Researcher: The target is a YCII-related domain-containing protein: MYFLLFYDYIENVVDKRTPYREAHLALVNEYLEQGEIQLAGAFADPVDGAVLVFKTENKEHIEEFVRQDPYVQNGLVTKWRIREWRVVTGK

The starting design is a 94-residue minibinder: GPEKILKKTQKKLKKIEKELKKFEKEGASAEDLEKYIKELEGYYAIINRVISSVQAAGFGTKRNQKLLAMALKVRMVIRRQLRKFREMLEELNR

Predicted starting complex, target first:
Amino acid sequence: MYFLLFYDYIENVVDKRTPYREAHLALVNEYLEQGEIQLAGAFADPVDGAVLVFKTENKEHIEEFVRQDPYVQNGLVTKWRIREWRVVTGK
Amino acid sequence: GPEKILKKTQKKLKKIEKELKKFEKEGASAEDLEKYIKELEGYYAIINRVISSVQAAGFGTKRNQKLLAMALKVRMVIRRQLRKFREMLEELNR
């Protein structure tokens, strides 16, 4: 199954994320290597949120990612939500 | 401390990586694969304890975030090696 994880960021997240970005990307890359994350990116102009595309059979794996994420742990993410995504094309 | 554990683990994973590449070319016995899987499962437990310890020690310090990044990169390698050894063992067992 595919899911979208949405993040909403604080204001000025690009400046504020600097100390946490290496660890955040390391976590994302771990999930990419395991095939659980398929694609991840921040919105542009403004950088006020992100979408991470998950392929998993257990939504709990996405919640585990969120709990581990330095961006969440350090208050850069004001809100997150998970939506199931029925992929029509591009898989 | 956590730096010493991470460095020691990375050294072990580099040696395991060489064995993994050898096994991919030449094949391996189930016994050899099971040995490395068990060893890597031990490292996985250790690395998760290190990650928890670094996260519990404090947030927001530049040093703690570098340690966390290093630990997560080590965990990624452990999980990748585990996946590859397990795939080889599954193929032997059909």

How does it sit?

Modeller: All structures and binding effects here are computed estimates, untested by experiment. The binder lays its third helix across a largely helical surface. Its Leu68, Ala69 and Leu72 cover a nonpolar patch around target Ala23, while its Lys73, Arg75, Arg79 and Arg83 form salt bridges with target glutamates. Binder Gln55, in the second helix, and Phe59, in the following loop, reach target Gln73.

Researcher: What does Leu72→Phe do in the binder?

Modeller: It is predicted to improve binding and becomes the reference. Leucine touches target Ala23, Ala26 and Leu27; phenylalanine meets Ala26, Leu27 and Pro70. The larger ring probably spans this nonpolar patch better.

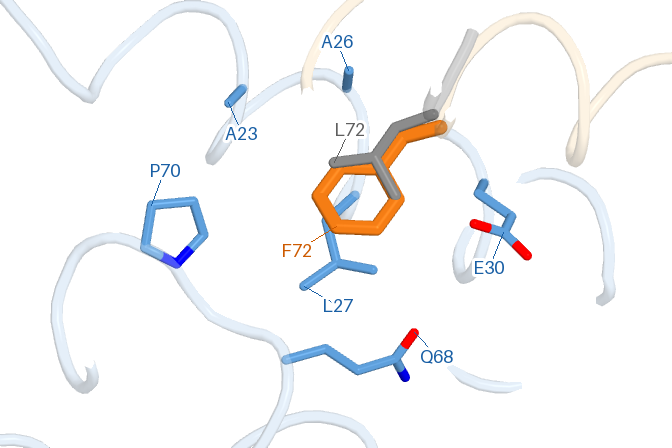
Leu72→Phe, with the old side chain gray, the new one orange and target residues, including Ala26, Leu27 and Pro70, blue. These views use one predicted model apiece and draw its polar contacts as dashes; the description keeps to bonds found in a majority of the models.

Researcher: And adding Gln55→Leu with Leu68→Ala?

Modeller: The pair is predicted to be advantageous, so both carry forward. Binder position 55 trades hydrogen bonds to target Gln73 and the Gln68 backbone for packing against both residues. Binder Ala68 only grazes target Ala23, and binder Phe59 shifts from target Gln73 onto Tyr20, Ala23 and Pro70. Alanine may make room for that ring, though neither replacement is isolated.

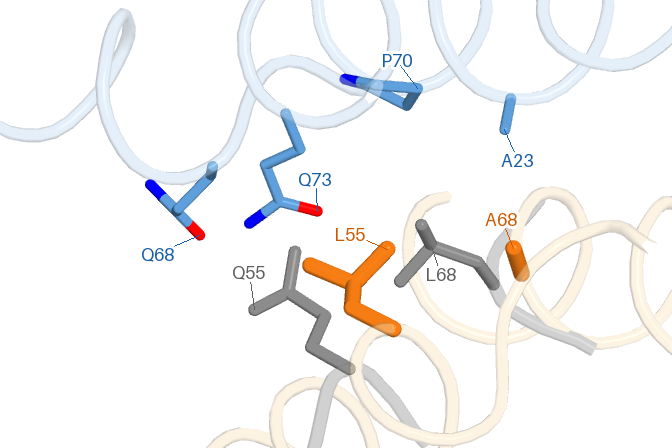
Gln55→Leu and Leu68→Ala beside target Ala23, Gln68, Pro70 and Gln73.

Researcher: What about Leu55→Thr with Arg75→Lys?

Modeller: This step is predicted to impair binding severely. In the reference, binder Leu55 rests against target Gln68 and Gln73, while binder Arg75 forms a salt bridge with target Glu30 and a hydrogen bond with Gln68. Shorter side chains might not sustain these contacts, but the variant cannot be placed reliably, so its own contacts are unknown.

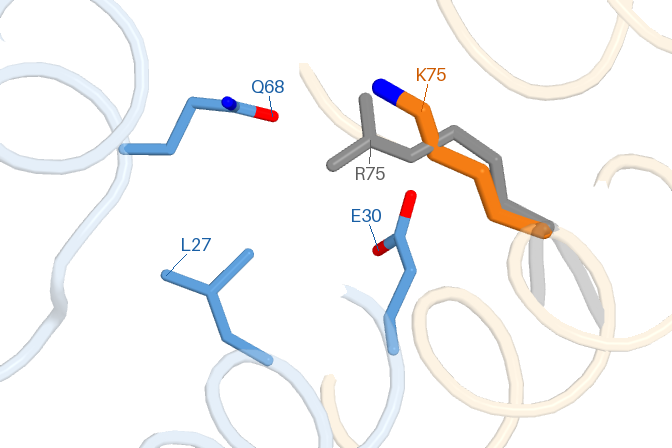
Arg75→Lys, overlaid on the reference pose, near target Leu27, Glu30 and Gln68.

Researcher: How do Phe59→Asn and Arg75→Leu fare?

Modeller: They are predicted to be very damaging. Again, no trustworthy pose emerges. The binder gives up both the ring that meets target Tyr20, Ala23 and Pro70 and a charge that pairs with target Glu30. Either loss could matter.

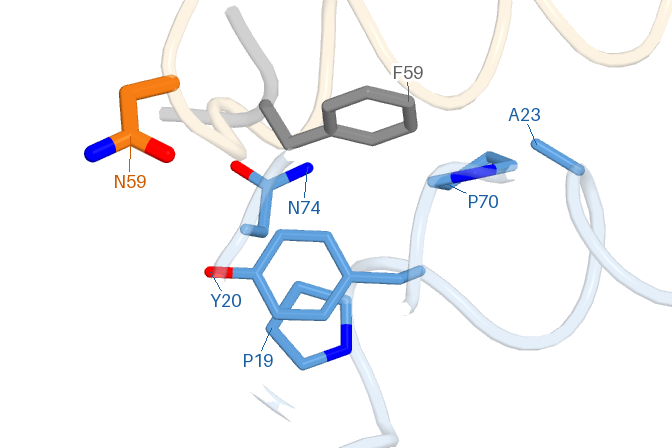
Phe59→Asn, overlaid on the reference pose, near target Tyr20, Ala23 and Pro70.

Researcher: What happens with Gln65→Arg, early in the third helix?

Modeller: It is predicted to impair binding. Glutamine touches target Pro19; arginine keeps that contact, hydrogen-bonds to the proline's backbone and reaches Tyr20. However, binder Phe59 exchanges target Ala23 for Gln73, which may cost more than the new contacts bring.

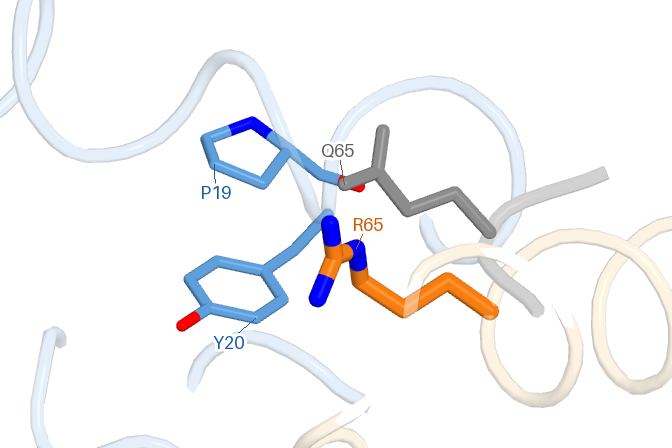
Gln65→Arg beside target Pro19 and Tyr20.

Researcher: And Phe59→Leu together with Arg79→Gln?

Modeller: That combination is predicted to be damaging. Leucine retains target Tyr20 and Pro70 but misses Ala23. Glutamine hydrogen-bonds to target Glu30 and Gln34, whereas arginine forms salt bridges with Glu30 and Glu36. Reduced nonpolar coverage and lost charge pairing are both plausible causes.

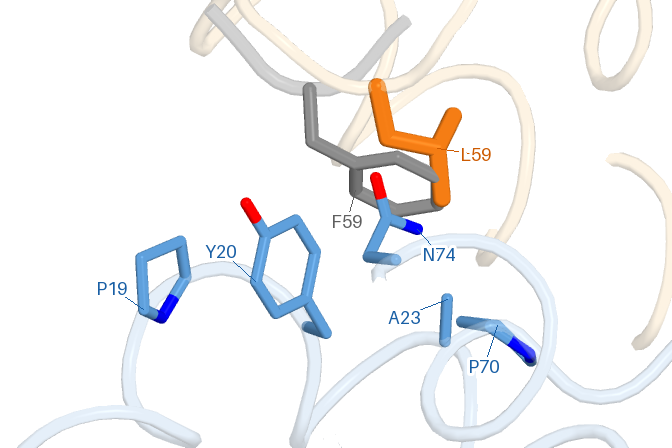
Phe59→Leu with target Tyr20, Ala23 and Pro70.

Researcher: What of Gln65→Leu plus Arg79→Lys?

Modeller: Together they are predicted to impair binding. Leucine adds target Tyr20 to the Pro19 contact, but binder Phe59 loses target Tyr20 and Ala23, and binder Leu55 loses target Gln73. Lysine pairs with target Glu30 but not Glu36, perhaps because it lacks arginine's broad charged group. Either replacement could be responsible.

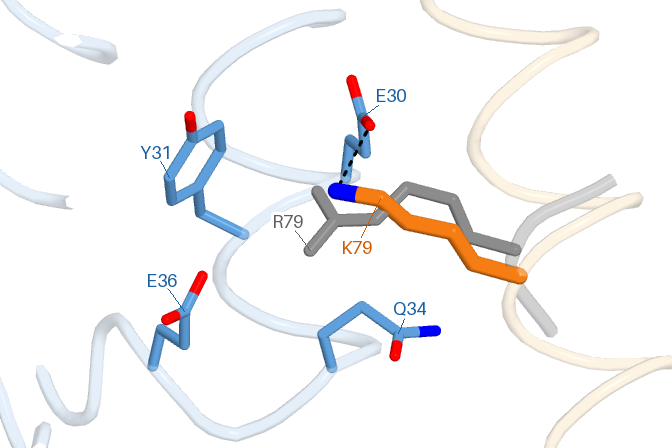
Arg79→Lys among target Glu30, Tyr31, Gln34 and Glu36.

Researcher: How does Ala68→Phe compare with the reference?

Modeller: It is predicted to be strongly damaging. Like alanine, the ring hardly engages target Ala23, while binder Phe59 leaves that residue and picks up target Gln73 and Asn74. Bulk here seems to displace the loop's ring without supplying useful packing.

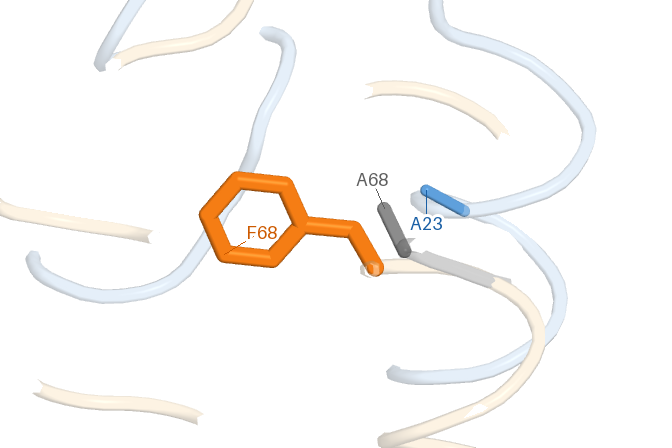
Ala68→Phe beside target Ala23.

Researcher: And Phe59→Ile?

Modeller: This replacement is predicted to impair binding greatly. Isoleucine keeps target Pro70 and gains Gln73, but loses Tyr20 and Ala23; binder Phe72 also loses target Ala23. As a lone change, it suggests that a short, branched side chain cannot cover this patch as the flat ring does.

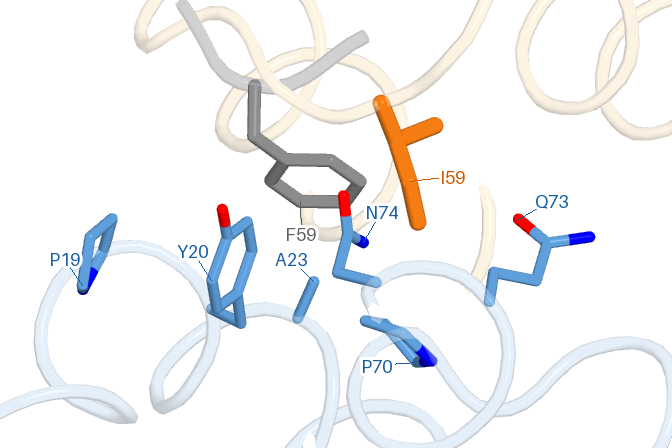
Phe59→Ile near target Tyr20, Ala23, Pro70 and Gln73.

Researcher: What follows from Phe59→Gln with Ala69→Leu?

Modeller: The step is predicted to be damaging. Glutamine holds target Tyr20 and Pro70 and hydrogen-bonds to Gln73, but lacks the ring's Ala23 contact. Leucine touches target Glu22 and Ala23, just as alanine does. Meanwhile, binder Lys73 loses its salt bridge to target Glu22, and binder Met76 loses target Glu33. Leucine may nudge the helix, though its effect cannot be separated from losing the ring.

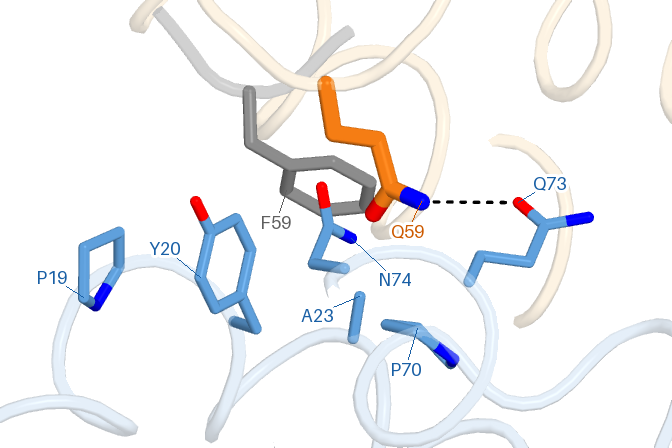
Phe59→Gln near target Tyr20, Ala23, Pro70 and Gln73.

Researcher: What about Arg83→Glu, farther along the third helix?

Modeller: It is predicted to be tolerated, with little change, and the reference stays. Arginine's salt bridge to target Glu33 disappears, and glutamate merely brushes target Gln34. Binder Arg80 takes over the bridge, which may offset the loss.

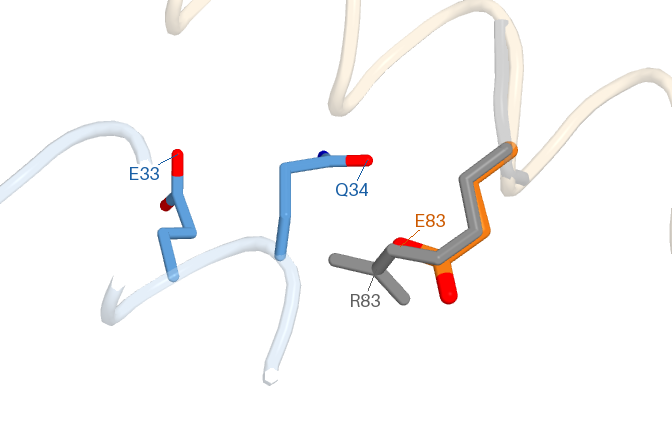
Arg83→Glu beside target Glu33 and Gln34.

Researcher: And Lys73→Arg with Arg83→Lys?

Modeller: These are predicted to improve binding, and both enter the reference. Binder Arg73 keeps the salt bridge to target Glu22 but drops the contact with Ala26. Binder Lys83 scarcely reaches the target, and its neighbour Arg80 again pairs with target Glu33 instead. The contacts do not clearly explain the gain.

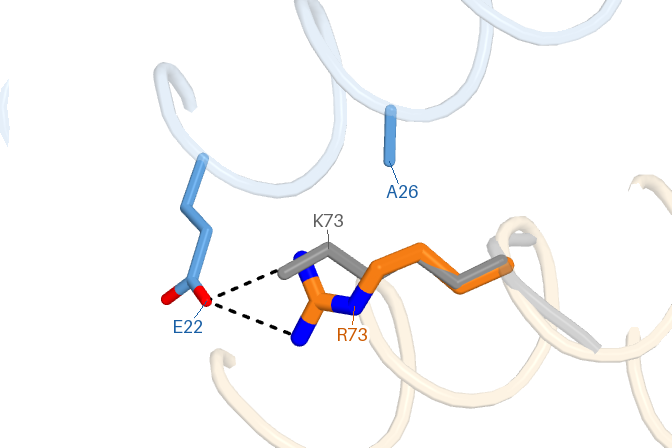
Lys73→Arg beside target Glu22 and Ala26.

Researcher: How about Ala68→Ser and Arg79→Gln?

Modeller: They are predicted to impair binding. Serine, like alanine, only skims target Ala23. Glutamine hydrogen-bonds to target Glu30 but forfeits arginine's salt bridges to Glu30 and Glu36 and a backbone hydrogen bond with Gln34. Lost charge pairing seems the likelier cause, although serine may contribute.

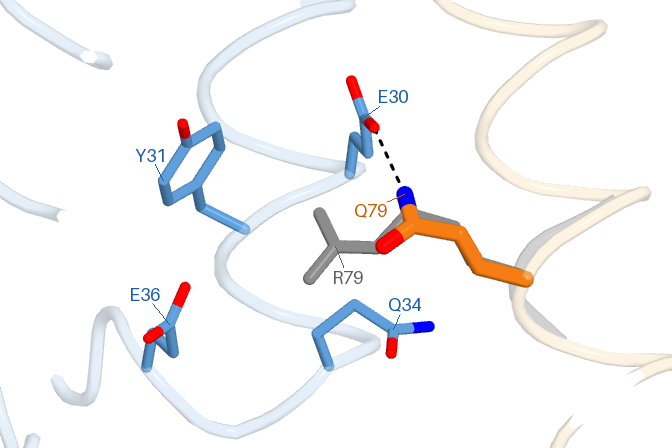
Arg79→Gln among target Glu30, Tyr31, Gln34 and Glu36.

Researcher: What do Phe72→His and Lys83→Gln do?

Modeller: This pair is predicted to be highly damaging. In the current reference, binder Phe72 contacts target Ala23, Ala26, Leu27, Gln68 and Pro70. Histidine retains only Ala26 and Leu27, adding a hydrogen bond to target Glu30. Binder position 83 remains peripheral, so the smaller, more polar ring is the main suspect, though it is not isolated.

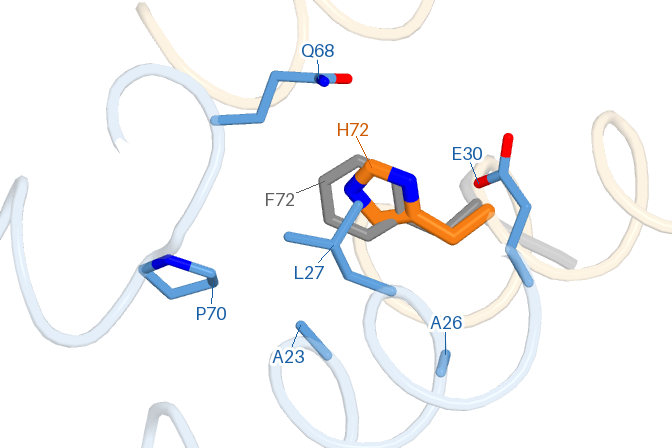
Phe72→His with target Ala23, Ala26, Leu27, Glu30 and Pro70.

Researcher: And Phe72→Trp?

Modeller: Tryptophan is predicted to impair binding sharply. It touches the same target residues as phenylalanine, while binder Leu55 loses target Gln68. That hardly explains so large an effect; the bigger ring may fit poorly.

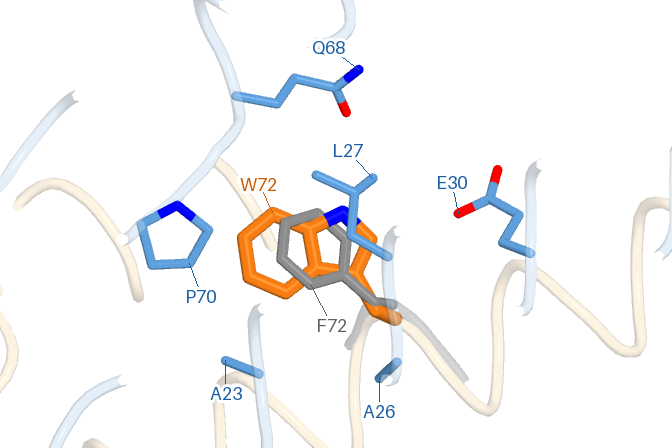
Phe72→Trp with target Ala23, Ala26, Leu27, Gln68 and Pro70.

Researcher: What does Leu55→Ile change?

Modeller: It is predicted to be damaging. Both side chains lie against target Gln68 and Gln73, but binder Phe59 moves off target Ala23 toward Gln73 and Asn74. Branching closer to the backbone may alter how the nearby loop settles.

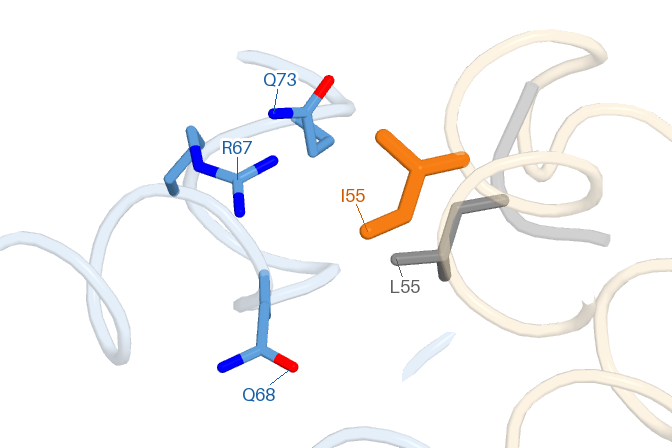
Leu55→Ile beside target Arg67, Gln68 and Gln73.

Researcher: Which design comes out best overall?

Modeller: The one combining Gln55→Leu, Leu68→Ala, Leu72→Phe, Lys73→Arg and Arg83→Lys. Together these are predicted to improve binding greatly over the start, with a confidently modelled interface.

Its sequence is: GPEKILKKTQKKLKKIEKELKKFEKEGASAEDLEKYIKELEGYYAIINRVISSVLAAGFGTKRNQKLAAMAFRVRMVIRRQLKKFREMLEELNR

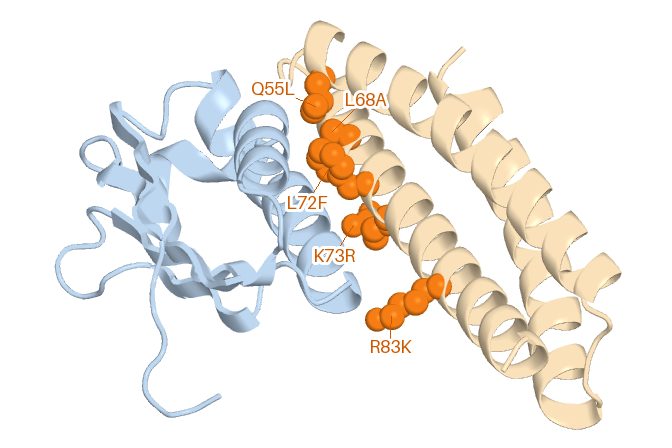
The final complex, with the target pale blue, the binder pale orange and side chains that differ from the start as orange spheres.

Researcher: What does this target want from a binder?

Modeller: The predictions favor closely fitted nonpolar packing flanked by positive charge. Binder Phe72 covers target Ala23, Ala26, Leu27 and Pro70, while binder Phe59 covers target Tyr20, Ala23 and Pro70. Leucine at binder position 55, glutamine at 65 and a small alanine at 68 appear to keep the loop's ring seated. Binder arginines at 73, 75, 79 and 80 pair with the target's acidic stretch of Glu22, Glu30, Glu33 and Glu36, whereas binder position 83 is permissive.

In the binder, the predictions discourage bulk at 68, tryptophan at 72, isoleucine at 55 or 59, and other changes that draw Phe59 off target Ala23. They also argue against histidine at binder position 72 and against replacing Arg75 or Arg79, although that evidence comes only from paired replacements.